The target is U6 snRNA-associated sm-like protein lsm3 from Anaeramoeba flamelloides.

Target sequence: MTFNQPLDLVGLCLGEEVLVKLRGNREVQGILTSYDEHTNLLITKAKETAISVTVDPNTNEEIEERTTRSIPSLFVRGDLVIIIAPPKVKQM

Starting nanobody, numbered sequentially along the chain: QVQLQESGGGLVQAGGSLRLSCAASGTFDSNSPMGWYRQAPGKEREFVATISSGGRTKYADSVKGRFTISRDNAKNTVYLQMNSLKPEDTAVYYCAVIPGIDIARNRLYQYWGQGTQVTVSS

Predicted starting complex, target first:
Amino acid sequence: MTFNQPLDLVGLCLGEEVLVKLRGNREVQGILTSYDEHTNLLITKAKETAISVTVDPNTNEEIEERTTRSIPSLFVRGDLVIIIAPPKVKQM
Amino acid sequence: QVQLQESGGGLVQAGGSLRLSCAASGTFDSNSPMGWYRQAPGKEREFVATISSGGRTKYADSVKGRFTISRDNAKNTVYLQMNSLKPEDTAVYYCAVIPGIDIARNRLYQYWGQGTQVTVSS
Repeated sequence: MTFNQPLDLVGLCLGEEVLVKLRGNREVQGILTSYDEHTNLLITKAKETAISVTVDPNTNEEIEERTTRSIPSLFVRGDLVIIIAPPKVKQM
Repeated sequence: QVQLQESGGGLVQAGGSLRLSCAASGTFDSNSPMGWYRQAPGKEREFVATISSGGRTKYADSVKGRFTISRDNAKNTVYLQMNSLKPEDTAVYYCAVIPGIDIARNRLYQYWGQGTQVTVSS
């Protein structure tokens, strides 16, 4: 079992860019500037992406829409945090 | 998609040293922390050490002062220098890439290598 280490490993991300998956179909990418024992996060240079799903009434297909906004400093409540990860690296 | 190959294990006398290496290949997030875990017979796999892409380290208490983790980001390779080895360090050592921390489930997302055996004789 390795779950007693997750909070300690969040500290490895301090000062680094992270992707944070939040409840409510939202993601935040930015610099992990601080965190506490409850995984409350301060993300600077944050880019928040909200994902909404609508159903096309004619085809019954799900349509995924993404909206993004930039926030210089964002406080994230720990109870909203699902995953903390490095941002994805895209090869061009 | 990620492939991890450990090397450097073997048999060593107590008090001795070994250096483990692990090369990562394939598609993975190069910003991911890398690390080492170990599993002794009949026990669960346990954390040994991790290092972020920026060089921040974390060690299990049982190995602090004896083990040193380092990485070469250009080669996607992580190293574990193991000094002052004890019989209790005997285990299969696994290289890991840690692309995510699952806070909600209190777990780590991890990719593992196949492991390299370290045996420390008394």

All structures and binding outcomes here come from computation rather than measurement.

The first design makes S30→D in CDR1, plus I103→F and R107→P in CDR3. I103 rests against target T39, V81 and I84 and shares a backbone hydrogen bond with I82, while S30 and R107 only graze target V89 and P6, respectively. With these substitutions in place, the binder is predicted to fall far short of the starting design. It has no reliably modelled pose. The ring may be too bulky, or proline may distort the loop, but the effects can't be separated.

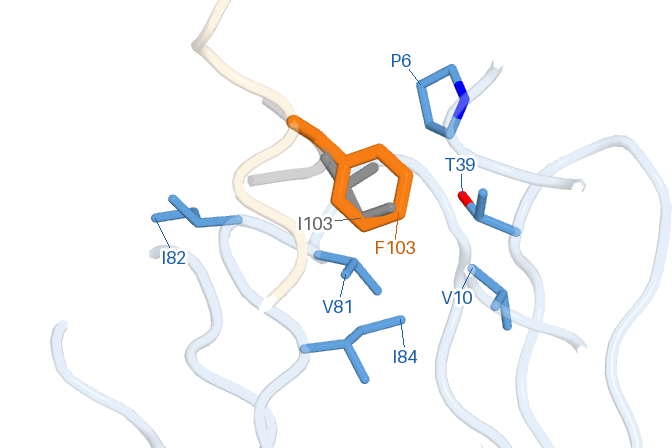
I103→F, with the old side chain gray, the new one orange, and target residues including T39, V81 and I84 blue. Only one of the repeated predictions is pictured each time, with dashes for its possible hydrogen bonds; the text goes by what most predictions agree on, which may be fewer bonds.

Next come T57→D and A104→G. T57 brushes target L12, while A104 sits against target I82 and hydrogen-bonds to it, backbone to backbone. In our computational screen, the pair is predicted to weaken binding. No dependable pose emerges. Glycine can make the same bond, but it lacks the methyl group and may loosen the loop.

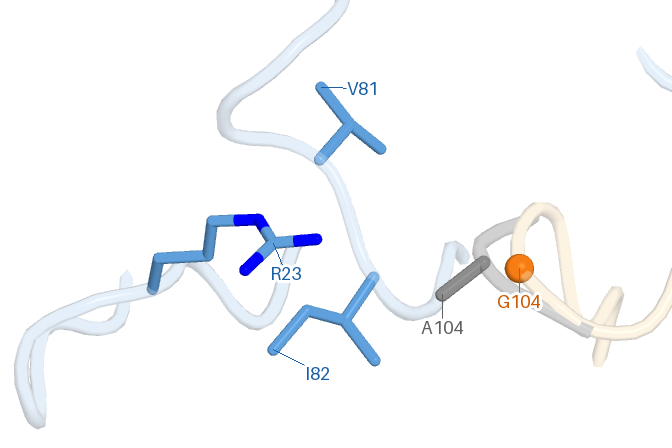
A104→G beside target R23, V81 and I82.

D102→Y changes a single CDR3 residue, one in only light contact with target I82 and I83. The predicted effect is much weaker binding. The binder can no longer be placed with confidence, which such faint contacts don't explain. Perhaps the short, charged aspartate helps the loop hold its shape.

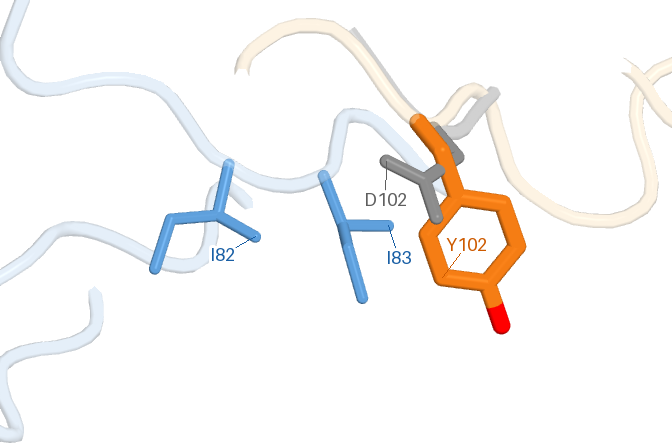
D102→Y beside target I82 and I83.

Another design pairs G54→Y, at a CDR2 glycine skimming target E16, with I103→W, at the isoleucine lying against target T39, V81 and I84. One would expect this variant to bind far more weakly than the starting design. Its placement is uncertain. Both substitutions add a lot of bulk, so crowding at either site is plausible.

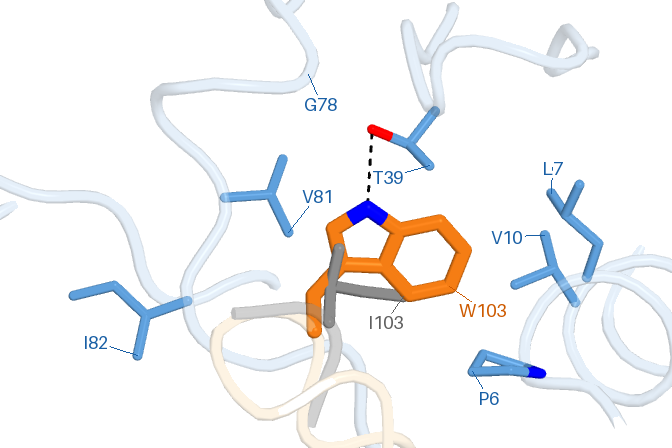
I103→W among target residues including V10, T39 and V81.

G54→S, A104→P and L108→Y go in together. G54 lies near target E16, A104 pairs with the backbone of target I82, and L108 leans on P6 and L9 in the target's helix. With all three in place, the binder is predicted to do far worse than the start. There is no trustworthy pose to inspect. Proline is one suspect, since it lacks an amide hydrogen and restricts the backbone just where it pairs with the target.

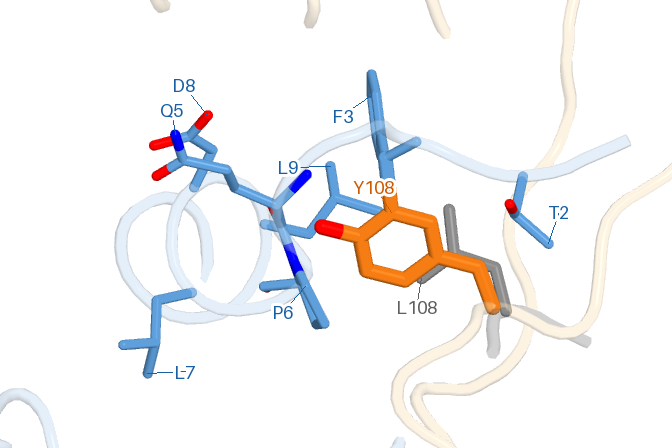
L108→Y near target residues including P6 and L9.

P33→L replaces a CDR1 proline that just reaches target L12 and P86. Our screen predicts that this strengthens binding. L33 now nestles against target L9 and L12, and binder D29, F47 and T50 gain contacts with target K88, N4 and L12, respectively. The longer nonpolar side chain probably covers the helix's leucines better. P33→L is carried forward in the best design so far.

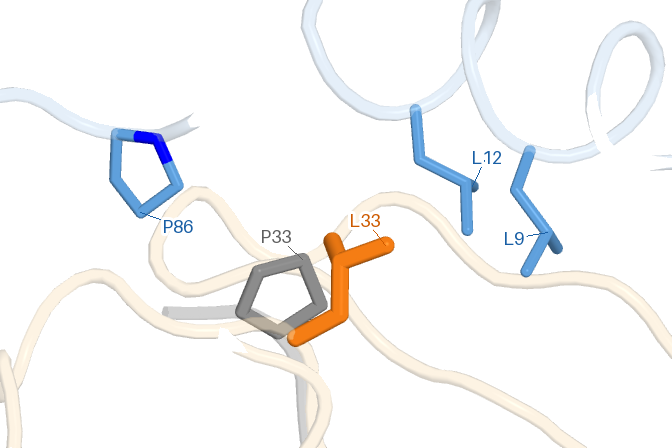
P33→L with target L9, L12 and P86.

On that background come P99→R and I101→E. P99 grazes target A85 and P86, while I101 lies against target P6, L9 and V10 and makes a backbone hydrogen bond with I84. The expected effect is that binding gets much weaker. No convincing pose is found. Burying a glutamate among nonpolar residues should be costly, though the arginine may contribute too.

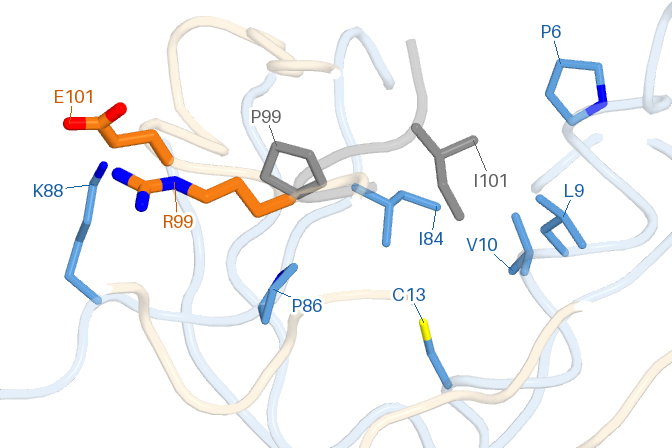
I101→E and P99→R laid onto the earlier design's pose, near target L9, V10, I84 and P86.

I101→S alone changes the same isoleucine facing target P6, L9 and V10. One would expect this variant to bind far more weakly than the best design so far. It too lacks a reliable pose. Serine retains the backbone groups needed to bond with target I84, so the missing hydrophobic side chain is the probable cause.

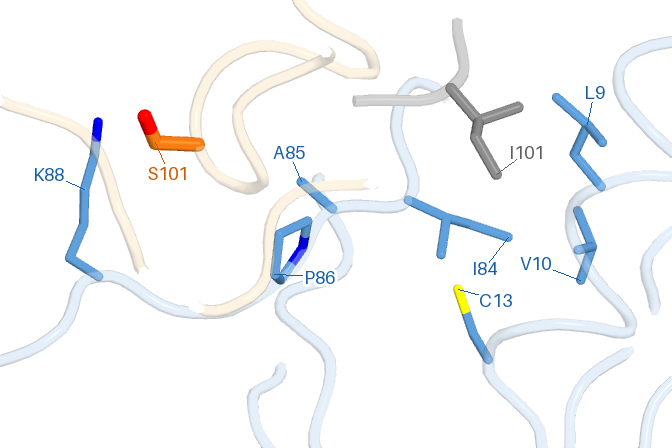
I101→S laid onto the earlier design's pose, near target L9, V10 and I84.

The next design combines D29→E, I103→T and L108→F. D29 touches target K88 and hydrogen-bonds to the backbone of V89. I103 sits on target T39, V81 and I84, and L108 on target N4, P6 and L9. With these in place, the binder is predicted to trail the best design so far by a wide margin. The pose is unresolved. Threonine would put a hydroxyl on a largely nonpolar patch, but any of the three could be responsible.

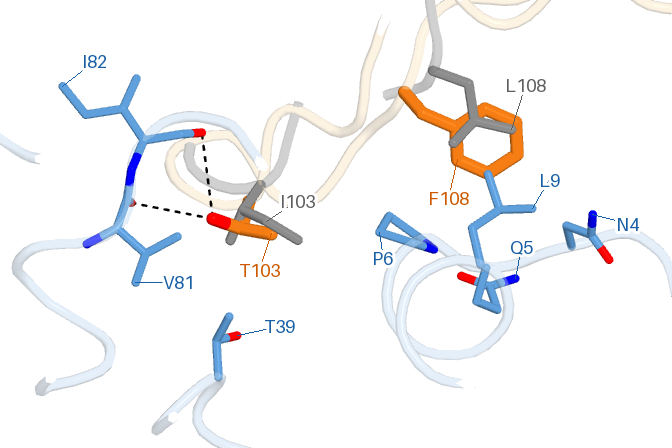
I103→T and L108→F with target residues including P6, L9, T39 and V81.

Now take F28→Y with I101→L. F28 has no consistent target contact, whereas I101 meets target P6, L9 and V10. In our screen, the pair is predicted to strengthen binding. L101 keeps those contacts and the backbone bond, and now also presses against target I84. Y28 still has no regular partner, and binder T50 and N106 lose touch with target L9 and P6, respectively. Leucine's branching may fit the nonpolar surface better, although it isn't tested alone. Both substitutions are kept.

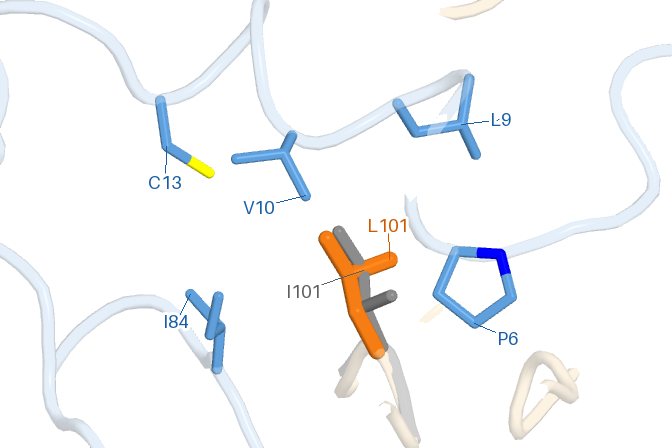
I101→L among target P6, L9, V10, C13 and I84.

K58→L and P99→V follow. K58 in CDR2 lies against target F3 and L12, and P99 brushes target A85 and P86. The predicted effect is stronger binding. L58 contacts target L12, while V99 stays as peripheral as the proline was. Binder S52 trades its hydrogen bond to target E16 for contact with L12, and the backbone of binder G54 bonds to E16 instead. Binder D29 also replaces N31 against target P86. Leucine may suit these nonpolar surroundings better than lysine, but valine could also help by changing the loop's shape. Both are carried forward.

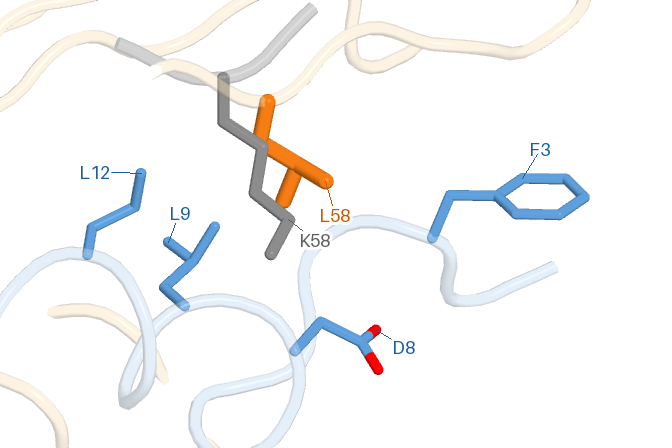
K58→L with target F3, D8, L9 and L12.

D102→Q replaces an aspartate that by now rests on target I83. One would expect this variant to bind more weakly than the best design so far. Q102 still meets I83, but binder N106 and L108 lose their contacts with target Q5 and N4, respectively. As with tyrosine earlier, the cost may be indirect, with aspartate's size or charge helping to position CDR3.

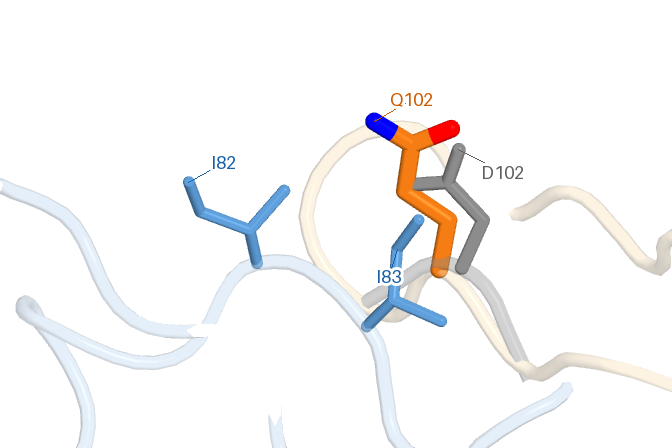
D102→Q beside target I82 and I83.

L101→W and L108→S alter two leucines facing the target's helix. L101 touches target P6, L9, V10 and I84, and L108 touches target N4, P6 and L9. With both in place, the binder is predicted to fall far below the best design so far. W101 additionally reaches target C13 and P86, and binder L33 regains target L9, but S108 hardly reaches the surface. Binder A104 loses both its contact and its backbone bond with target I82, and N106 leaves target Q5. Tryptophan may push the loop off the target's strand while serine removes nonpolar support.

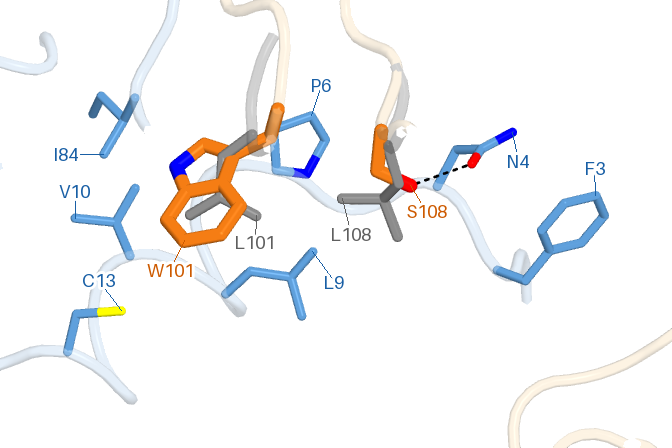
L101→W and L108→S with target residues including N4, P6, L9 and I84.

Next are L33→F, S52→F and D102→S. L33 and S52 both touch target L12, and D102 touches target I83. In our screen, the three together are predicted to weaken binding sharply. F33 covers target L9, L12 and C13, F52 covers target L12, C13 and E16, and S102 hydrogen-bonds to the backbone of target I82. However, binder D29 and T50 lose target P86 and L12, respectively, and G54 loses its bond to target E16. Two rings on one patch may displace their neighbours, and the other substitutions at 102 suggest that losing aspartate hurts too.

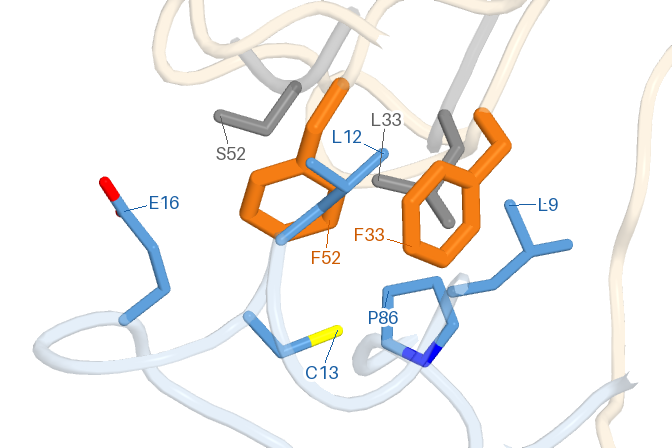
S52→F and L33→F with target residues including L9, L12, C13 and E16.

Another design makes N31→R, G100→A and Q110→I. N31 grazes target P86, G100 skims target I83, I84 and A85, and Q110 has no lasting target contact. The expected effect is that binding gets stronger. R31 forms a salt bridge with target E17 and lies against P87, while contacts at the other two positions are unchanged. A long, positive side chain reaching an acidic residue is the most visible explanation, though no design isolates it. All three are kept.

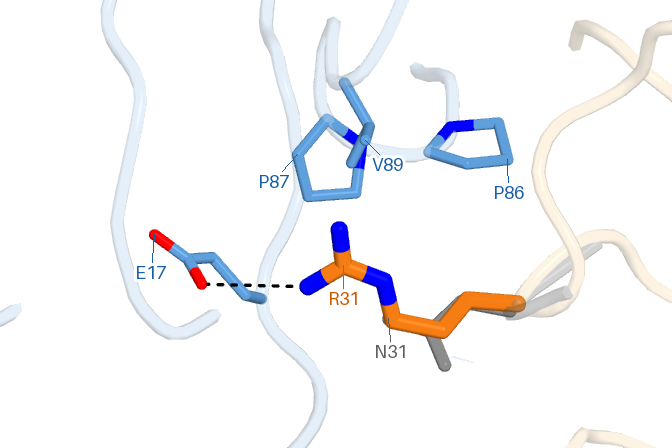
N31→R with target E17, P86, P87 and V89.

Y28→F and V99→P restore two starting residues, alongside D29→S. Y28 brushes target M92, V99 brushes target A85, P86 and M92, and D29 rests on target P86. One would expect this variant to bind about as tightly as the best design so far. S29 keeps P86 and hydrogen-bonds to the backbone of target P87, while F28 and P99 stay marginal. Binder R31 gains target P86 and Y37 bonds to target N4, but L101 and D102 stop resting on target I84 and I83, respectively. Gains and losses may cancel, and the substitutions are not kept.

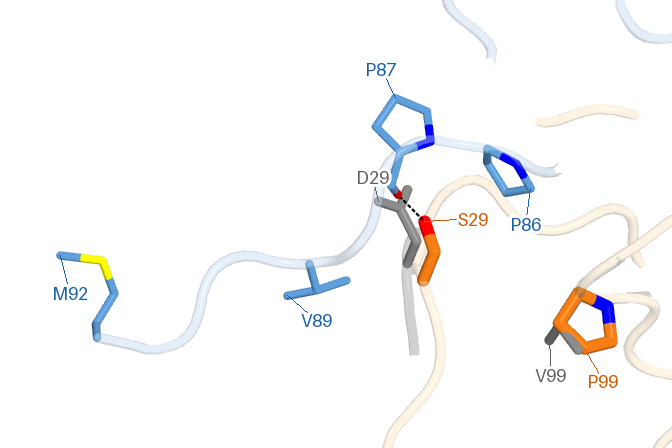
D29→S and V99→P with target P86, P87, V89 and M92.

The best design overall carries F28→Y, N31→R, P33→L, K58→L, P99→V, G100→A, I101→L and Q110→I. It is predicted to bind far better than the start, with a confidently modelled interface.

Final sequence: QVQLQESGGGLVQAGGSLRLSCAASGTYDSRSLMGWYRQAPGKEREFVATISSGGRTLYADSVKGRFTISRDNAKNTVYLQMNSLKPEDTAVYYCAVIVALDIARNRLYIYWGQGTQVTVSS

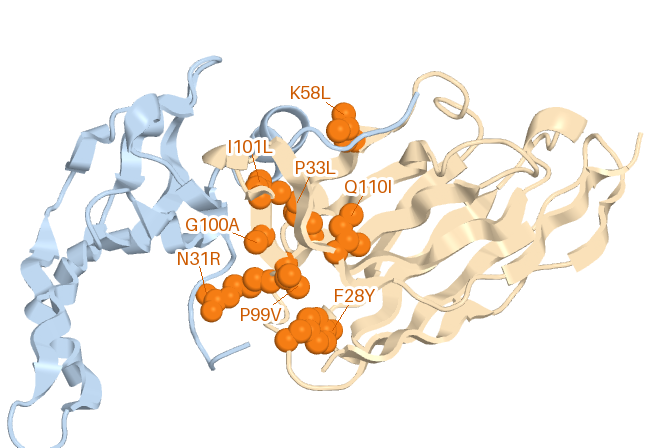
The whole final complex, with the target pale blue, the binder pale orange and side chains that differ from the start as orange spheres.

For this target, the predictions favor a CDR3 whose backbone pairs with target I82 and I84 through binder positions 101, 103 and 104. Medium-sized aliphatic side chains cover the adjoining nonpolar surface: leucine at 101 and 108, and isoleucine at 103. Alanine is worth keeping at 104, and aspartate at 102.

Outside CDR3, the predictions favor leucine at binder 33 and probably 58, around target L12. The best design also keeps small residues at 52 to 54, where CDR2 hydrogen-bonds to target E16, and has arginine at 31 facing target E17.

The predictions argue against polar or charged residues at 101 and against replacing D102. With less certainty, since these came in combinations, avoid glycine or proline at 104, threonine at 103, serine at 108, and aromatic rings at 33, 52, 54, 101, 103 or 108. Extra contacts from a larger side chain appear to be a poor trade when existing backbone hydrogen bonds are lost.